Reshaping a nanobody against an iron-only hydrogenase system regulator

An arginine on a strand of the target offers a binder a positive charge, a long side chain to lie against and a backbone that can form hydrogen bonds. Together with its strand and a neighbouring, largely polar helix, it makes up the site considered here on an iron-only hydrogenase system regulator from Bacteroidota. The binder is a nanobody. All structures are models, and their binding effects are computed rather than measured.

Target sequence: MKRRILGISVSNQRKVAEKVQKILTTYGCSIRTRLGLNETDDDTESGGLILLELIGDENEWIRLESELSAIEHTELKRMDFSS

Starting nanobody: EVQLVESGGGVVQPGGSLRLSCAASGFTDSSRYMYWYRQAAGIERELIASIGDDGSTYYVDSVKGRFTISRDNSENTMYLQMNSLRAEDTGLYYCAKLGLLPDPESGIVEILGNVWGQGTLVTVSS

The two are predicted to dock like this:
Amino acid sequence: MKRRILGISVSNQRKVAEKVQKILTTYGCSIRTRLGLNETDDDTESGGLILLELIGDENEWIRLESELSAIEHTELKRMDFSS
Amino acid sequence: EVQLVESGGGVVQPGGSLRLSCAASGFTDSSRYMYWYRQAAGIERELIASIGDDGSTYYVDSVKGRFTISRDNSENTMYLQMNSLRAEDTGLYYCAKLGLLPDPESGIVEILGNVWGQGTLVTVSS
């Protein structure tokens, strides 16, 4: 059983938050856990961090990763654990 | 050095067809999936199709049944056959692959990022 943790660092939350959220909603069935860190409701250009625990189909994980990588002001890192 | 080079764009009338090509070079083992994205004026790039090295495919609803993605692994080339083109298909078409690099600071995680071609313009107009 492969477990993937995907980290998404957003450097300009105001410009990209809706796009990131839309993608996460589209792939919702592949996300077991979502943790938002340093996410604020203010309007500053502060950064945020989203951590995802992925489940299900690895083909969908890779597609999710590509779509997130297409968004400006995001930096993606991942870590895989084997069963 | 990794490179993606698109070709095949042009001007066609509605209902017409075009075939796009993407030649990939310099990739070693990160080429499991290749992607077509498109970008209309004033809109961000959006995924339209993908294909894996096992032949598995994915299409967004707006192109299903009209576009066919394929690849030739012996030539490291991906294709997009676009049929029944509509005005809303107008845009820059980009080939992409997801790149993976070890993070030199952590040593245990991977940095992800798409590698992009330069894009090929498709214009559908009467």
């Amino acid at each position: 059983m492969k477990r993937r943790i995907l980290g998404i660092s957003v450097s300009n939350q105001r410009k990209v938050a809706e796009k990131v959220q839309k993608i996460l909603t589209t792939y919702g069935c592949s996300i077991r856990t979502r943790l938002g860190l340093n996410e604020t409701d203010d309007d500053t250009e502060s950064g945020g961090l989203i951590l995802l625990e992925l489940i299900g189909d690895e083909n969908e994980w890779i597609r999710l990763e590509s779509e997130l990588s297409a968004i400006e002001h995001t930096e993606l890192k991942r870590m895989d654990f084997s069963s | 050095e990794v490179q993606l080079v698109e070709s095949g764009g042009g001007v066609v009338q509605p209902g017409g067809s075009l075939r796009l090509s993407c030649a990939a070079s310099g990739f070693t083992d990160s080429s499991r999936y290749m992607y077509w994205y498109r970008q209309a004026a004033g809109i961000e790039r959006e995924l339209i199709a993908s294909i894996g090295d096992d032949g598995s495919t994915y299409y967004v609803d707006s192109v299903k049944g009209r576009f066919t993605i394929s690849r030739d692994n012996s030539e490291n080339t991906m294709y997009l056959q676009m049929n029944s083109l509509r005005a809303e298909d107008t845009g820059l078409y980009y080939c992409a692959k997801l790149g993976l690099l070890p993070d030199p600071e952590s040593g245990i995680v991977e940095i992800l990022g798409n590698v992009w071609g330069q894009g090929t313009l498709v214009t559908v107009s009467s």

Numbering is sequential along each chain, with no antibody scheme applied. At the start, the nanobody's CDR1, CDR2 and nearby framework cover the target helix from Glu58 to Ala70. Its CDR3 touches the same helix and reaches the strand carrying target Leu76, Lys77 and that arginine, Arg78. Each variant is built on the best design so far, called the current lead, and compared with it.

It would seem from the model that G52A, in CDR2, leaves affinity for the target higher. The glycine has no lasting contact, whereas the alanine rests against Asn59 on the target helix. A methyl group can fill a small gap while adding little bulk, and alanine also restricts the backbone more than glycine does. Either effect could contribute. This variant becomes the current lead.

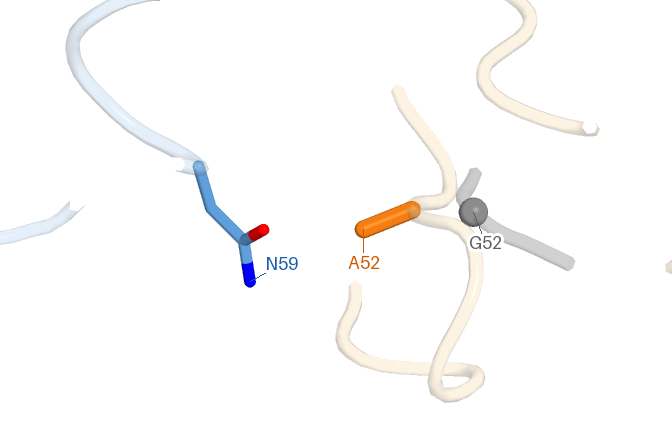
G52A beside target Asn59, with the old side chain in gray, the new one in orange and the target in blue. These views use one predicted model apiece and draw its polar contacts as dashes; the description keeps to bonds found in a majority of the models.

Binding after N114Q, in CDR3, is predicted to be far worse than that of the current lead. Binder Asn114 hydrogen-bonds to the side chain and backbone of target Ser66 and also lies against target Ser69. With glutamine, the model finds no reliable arrangement of the complex. The amide is retained but sits one carbon farther out, so its reach may be unsuitable this close to the helix. Asn114 stays.

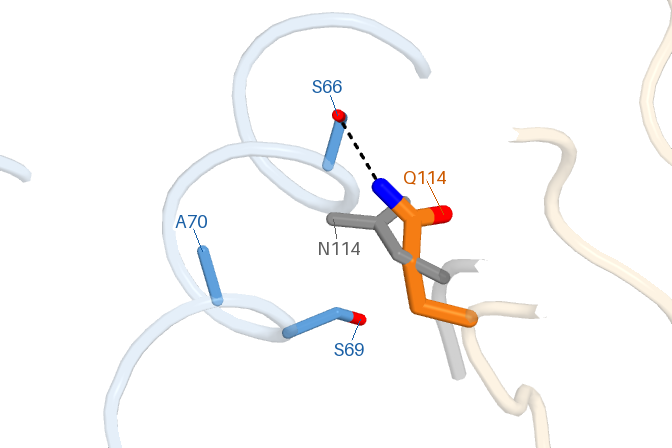
N114Q with target Ser66, Ser69 and Ala70.

E110W in CDR3, when compared with the current lead, produces much looser predicted binding. The glutamate forms a salt bridge with target Arg78, and their backbones are hydrogen-bonded. Tryptophan removes the charge and adds a large ring, either of which might disturb that pairing, but the variant's placement is too uncertain to tell. It is dropped.

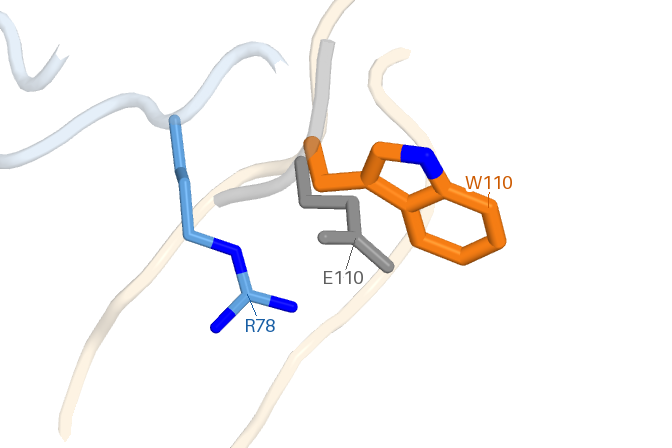
E110W with target Arg78.

Computed for D103E, also in CDR3: much weaker binding to the target. The aspartate makes a salt bridge with target Lys77, while the glutamate variant yields no dependable structure. Since both side chains are acidic, charge alone appears insufficient, and the shorter one may better suit the shape of the loop. The lead keeps its aspartate.

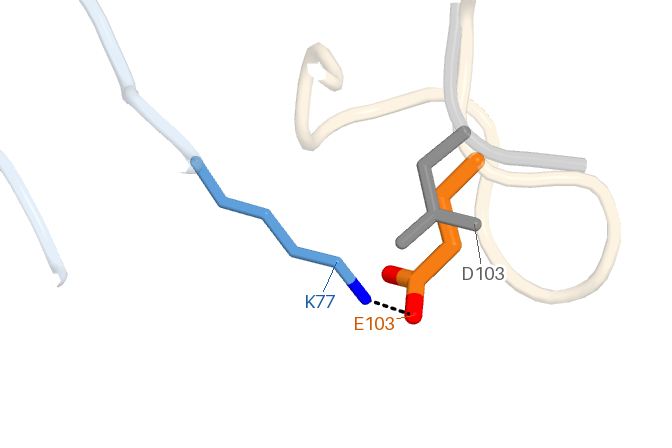
D103E with target Lys77.

Given D103K at the same position, the model would expect greatly diminished binding. A positive charge replaces the acidic partner of target Lys77, and again the nanobody cannot be placed with confidence. Repulsion is plausible, but glutamate also fares badly, so the broader inference is that both the length and the charge of aspartate matter. Binder Asp103 is retained.

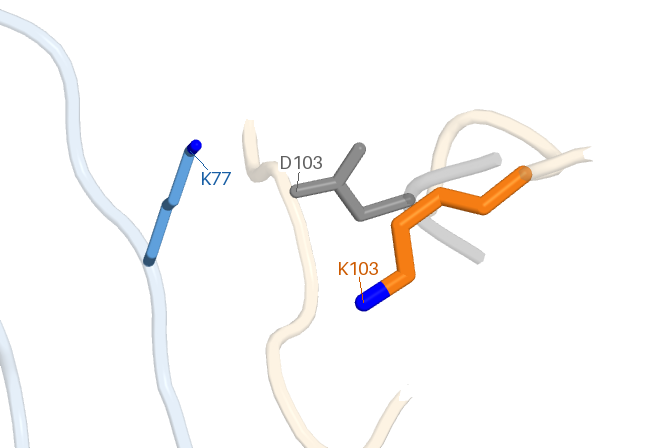
D103K with target Lys77.

Relative to the current lead, N114L is predicted to bind about the same. Leucine gives up the asparagine's hydrogen bonds and only grazes target Ser66 and Ser69. Elsewhere, binder Ser56 gains a hydrogen bond to target Asn59 and binder Val109 pairs its backbone with target Arg78, while framework Tyr37 loses some of its hold on the helix. These changes may cancel, suggesting that the asparagine's bonds are replaceable. The lead is unchanged.

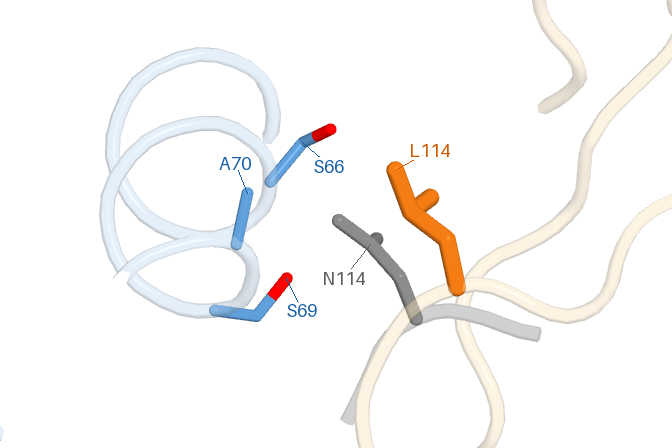
N114L with target Ser66, Ser69 and Ala70.

It would seem that V109T, in CDR3, leaves predicted affinity higher. In the current lead the valine touches target Met79, whereas threonine, similar in shape but more polar, has no persistent partner. The surrounding contacts shift: binder Ile111 meets target Glu75, binder Asn114 gains a hydrogen bond to target Ser69, and binder Glu110 loses its salt bridge and backbone bond to target Arg78. This mixed exchange does not clearly explain the gain. Thr109 is carried forward.

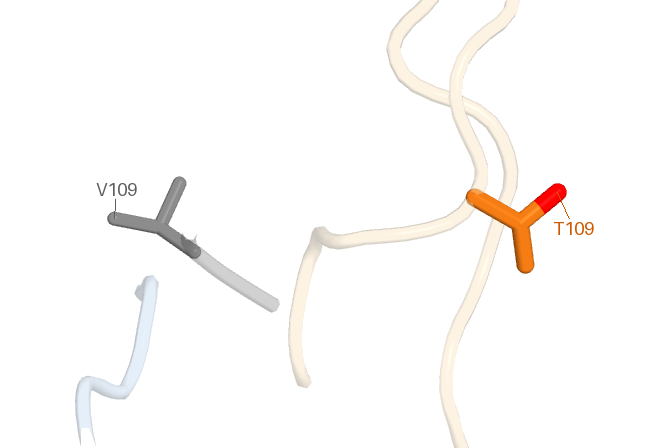
V109T, with the old binder laid onto the new pose and no target residue near enough to draw.

Binding after Y35L, in CDR1, is modelled as better than that of the current lead. Tyrosine hydrogen-bonds to the backbone of target Ile62 and leans on target Ser66, and leucine keeps only the latter contact. Meanwhile, binder Ser50 settles against target Arg63, and binder Ala52 regains its contact with target Asn59. The smaller side chain may let CDR2 sit more closely on the helix, outweighing the lost bond. Leu35 joins the lead.

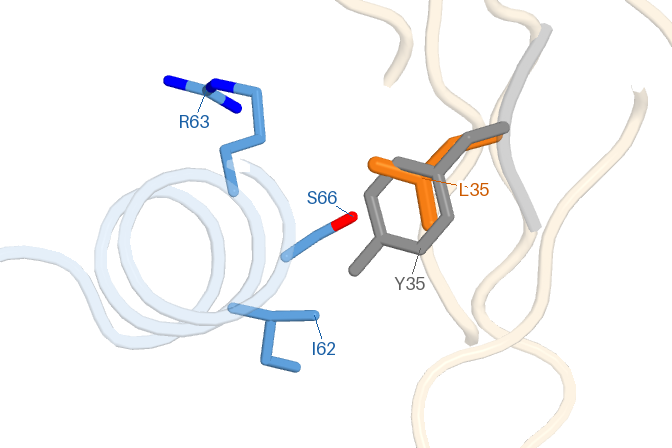
Y35L with target Ile62, Arg63 and Ser66.

L112K in CDR3, when compared with the current lead, produces roughly equivalent computed binding. Leucine lies among target Glu65, Leu76 and Arg78 and shares a backbone hydrogen bond with Leu76. Lysine holds none of these contacts and forms no stable salt bridge with the glutamate. Binder Ile108 does pick up target Met79, so the loop may compensate, though the contacts hardly account for such tolerance. The substitution is not adopted.

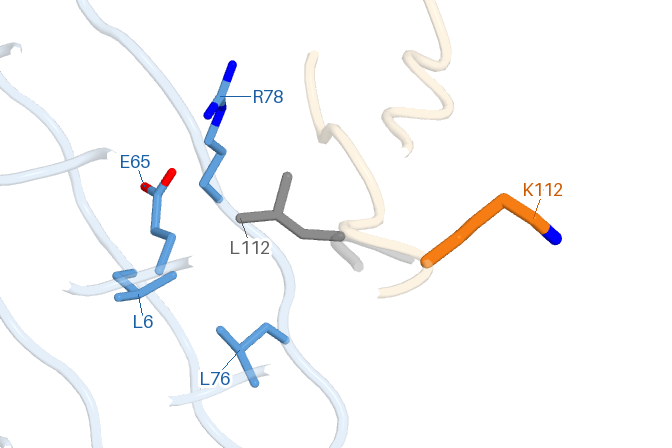
L112K with target Leu6, Glu65, Leu76 and Arg78.

Computed for S31N/Y33D/N114L, spanning CDR1 and CDR3: tighter binding to the target. Binder Asn31 brushes target Arg78, where serine had no regular contact. Binder Asp33 touches only target Ile62, whereas tyrosine spread over target Asn59, Ile62 and Arg63 and bonded to the Asn59 backbone. Binder Leu114 stays against target Ser66 without the asparagine's hydrogen bonds.

Nearby, binder Ser50 gains hydrogen bonds to target Asn59, while binder Tyr37 loses its bonds to target Ser66 and Glu67. The nanobody may be reseating itself on the helix, but no single substitution can take the credit, and N114L alone was neutral in an earlier lead. All three are carried forward.

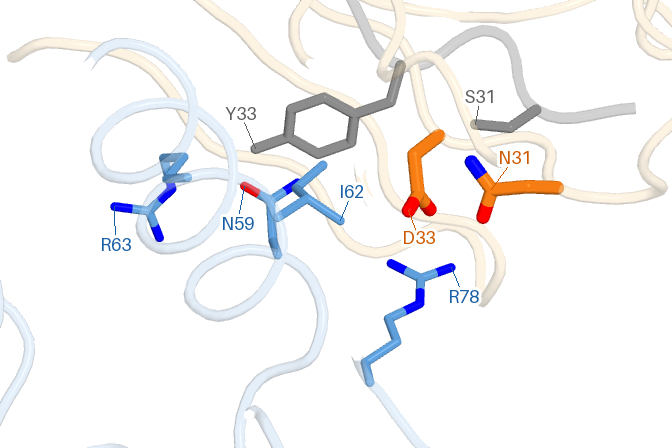
Y33D and S31N with target Asn59, Ile62, Arg63 and Arg78.

Given A52Y in CDR2, the model would expect diminished binding. Alanine fits against target Glu58 and Asn59. Tyrosine extends across target Asn59, Ile62 and Arg63 and hydrogen-bonds to the arginine, but binder Ser50 loses its bonds to target Asn59. The ring may prop CDR2 away from its preferred seat, showing how a residue can gain contacts at its neighbours' expense. Ala52 stays.

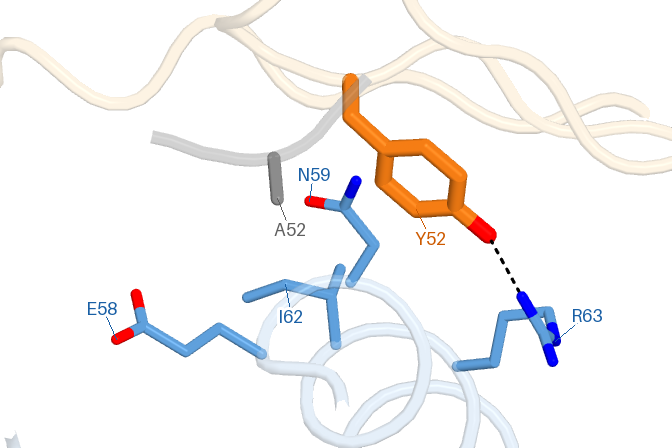
A52Y with target Glu58, Asn59, Ile62 and Arg63.

Relative to the current lead, D33H in CDR1 is expected to bind worse. Histidine keeps the aspartate's contact with target Ile62 and adds target Asn59. Binder Tyr37 gains a hydrogen bond to target Glu67, yet the bonds between binder Ser50 and target Asn59 disappear again. They were also absent with tyrosine at binder position 33, so a ring here may compete for space around that asparagine. Asp33 is kept.

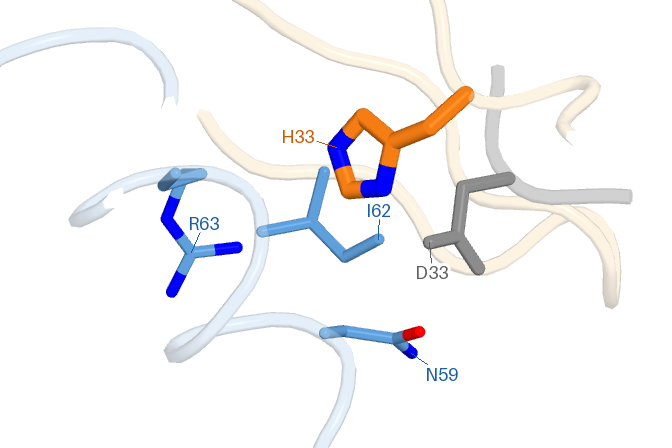
D33H with target Asn59, Ile62 and Arg63.

It would seem that L35Y, which restores the original CDR1 residue, leaves modelled affinity lower. Leucine now only skims target Ser66, while tyrosine contacts target Ile62 and Ser66 and recovers its bond to the Ile62 backbone. However, binder Leu98 loses contact with target Glu65. Leucine is preferred in both backgrounds tested, perhaps because it leaves room for other residues to reach the helix, and it remains in the lead.

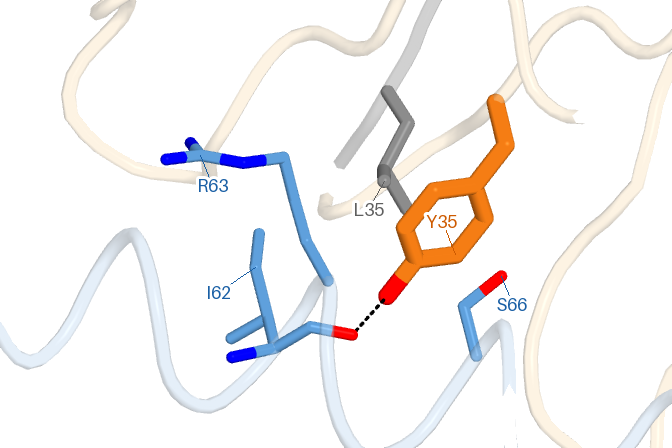
L35Y with target Ile62, Arg63 and Ser66.

Binding after D54K, in CDR2, is predicted to be far worse than that of the current lead. The aspartate lies against target Glu58 despite their shared negative charge. Lysine could in principle turn that into an attraction, but it scarcely meets the glutamate. Binder Ala52, Leu100 and Ile108 also lose their respective contacts with target Asn59, Arg78 and Lys77. The aspartate may support a loop shape on which the wider fit depends. The variant is discarded.

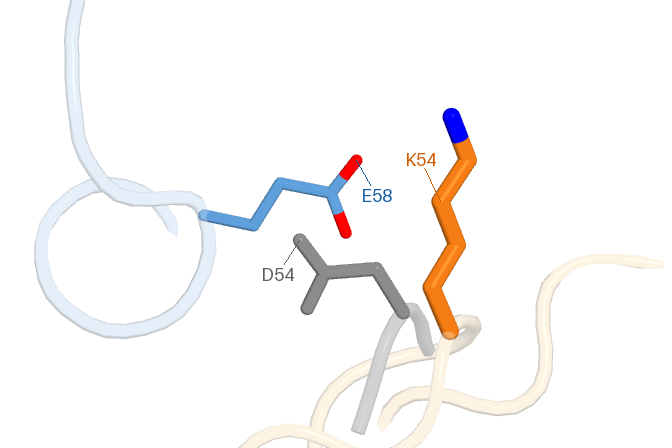
D54K with target Glu58.

A52G, a return to the starting CDR2 residue, produces looser predicted binding when compared with the current lead. Alanine's contacts with target Glu58 and Asn59 dwindle to a faint touch on the asparagine, and binder Ser50 loses its hydrogen bonds there. With glycine and tyrosine both behind alanine, this position appears to suit a small side chain that just fills the space. Ala52 is retained.

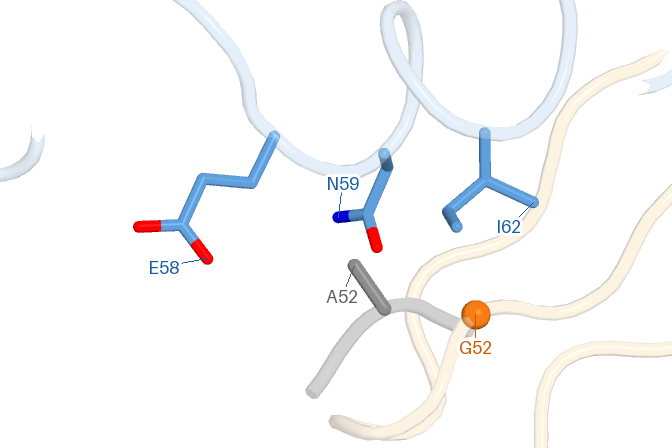
A52G with target Glu58, Asn59 and Ile62.

Computed for L98F, in CDR3: essentially unaltered binding to the target. Leucine touches target Glu65, and the broader phenylalanine also covers target Ile62 and Ser66. At the same time, binder Leu114 loses its contact with that serine, so the ring may largely redistribute packing between neighbours. The lead keeps Leu98.

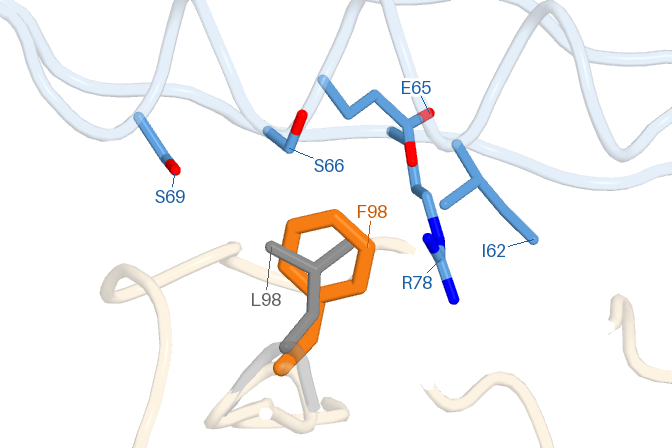
L98F with target Ile62, Glu65, Ser66, Ser69 and Arg78.

Given Y58Q in CDR2, the model would expect sharply diminished binding. Tyrosine rests on target Arg63. Glutamine contacts target Asn59, Glu60 and Arg63 and hydrogen-bonds to the last two, but binder Asp33 and Asp53 now come close to the likewise negative target Glu58. An aromatic face is a good partner for arginine, whereas surface hydrogen bonds must compete with water. Loss of the ring and added repulsion could both contribute. Tyr58 stays.

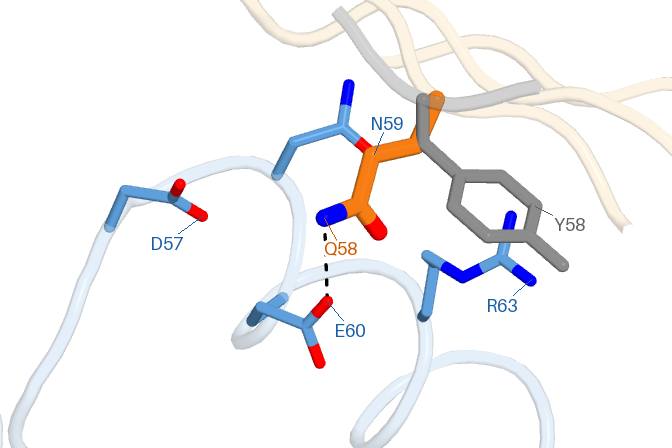
Y58Q with target Asp57, Asn59, Glu60 and Arg63.

The best design overall carries S31N/Y33D/Y35L/G52A/V109T/N114L. It is predicted to bind far better than the starting nanobody, and its interface is modelled with confidence.

Final nanobody: EVQLVESGGGVVQPGGSLRLSCAASGFTDSNRDMLWYRQAAGIERELIASIADDGSTYYVDSVKGRFTISRDNSENTMYLQMNSLRAEDTGLYYCAKLGLLPDPESGITEILGLVWGQGTLVTVSS

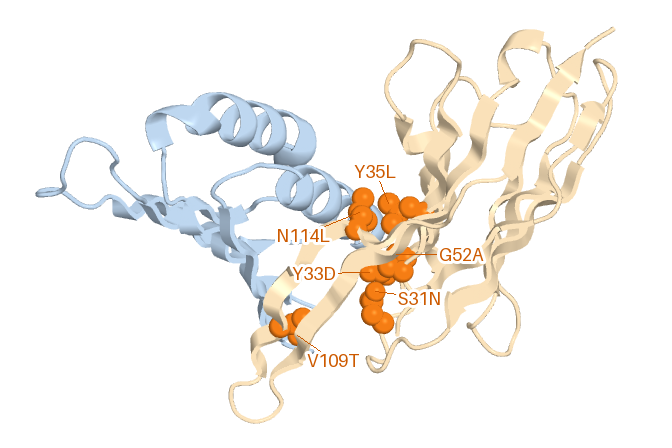
The final complex, with the target in pale blue, the binder in pale orange and the side chains that differ from the start as orange spheres.

Along the target helix, the predictions favor a closely seated CDR2. Binder Ser50 and the backbone of binder Ser56 hydrogen-bond to target Asn59, a small alanine at binder position 52 fits against target Glu58 and Asn59, and binder Tyr58 and Leu47 give target Arg63 aromatic and aliphatic surfaces. In CDR1, aspartate is preferred to histidine at position 33, and leucine to tyrosine at 35. Binder Leu98 and Leu114 cover target Glu65 and Ser66, with some latitude at both positions.

Along the strand, the favored design pairs the backbones of binder Thr109 and Ile111 with target Arg78 and Leu76. Nonpolar side chains at binder positions 100, 108 and 111 supply packing, with Ile111 occupying the place first held by Leu112. The predictions also favor keeping binder Asp54, Asp103 and Glu110, although none forms a salt bridge in the final model.

The binder substitutions to avoid, on these predictions, are glycine or a large ring at 52, lysine at 54 or 103, glutamine at 58, tryptophan at 110, and the seemingly mild lengthenings D103E and N114Q. This target appears to reward side chains that let the loops settle together against its helix and strand, more than those that add contacts of their own.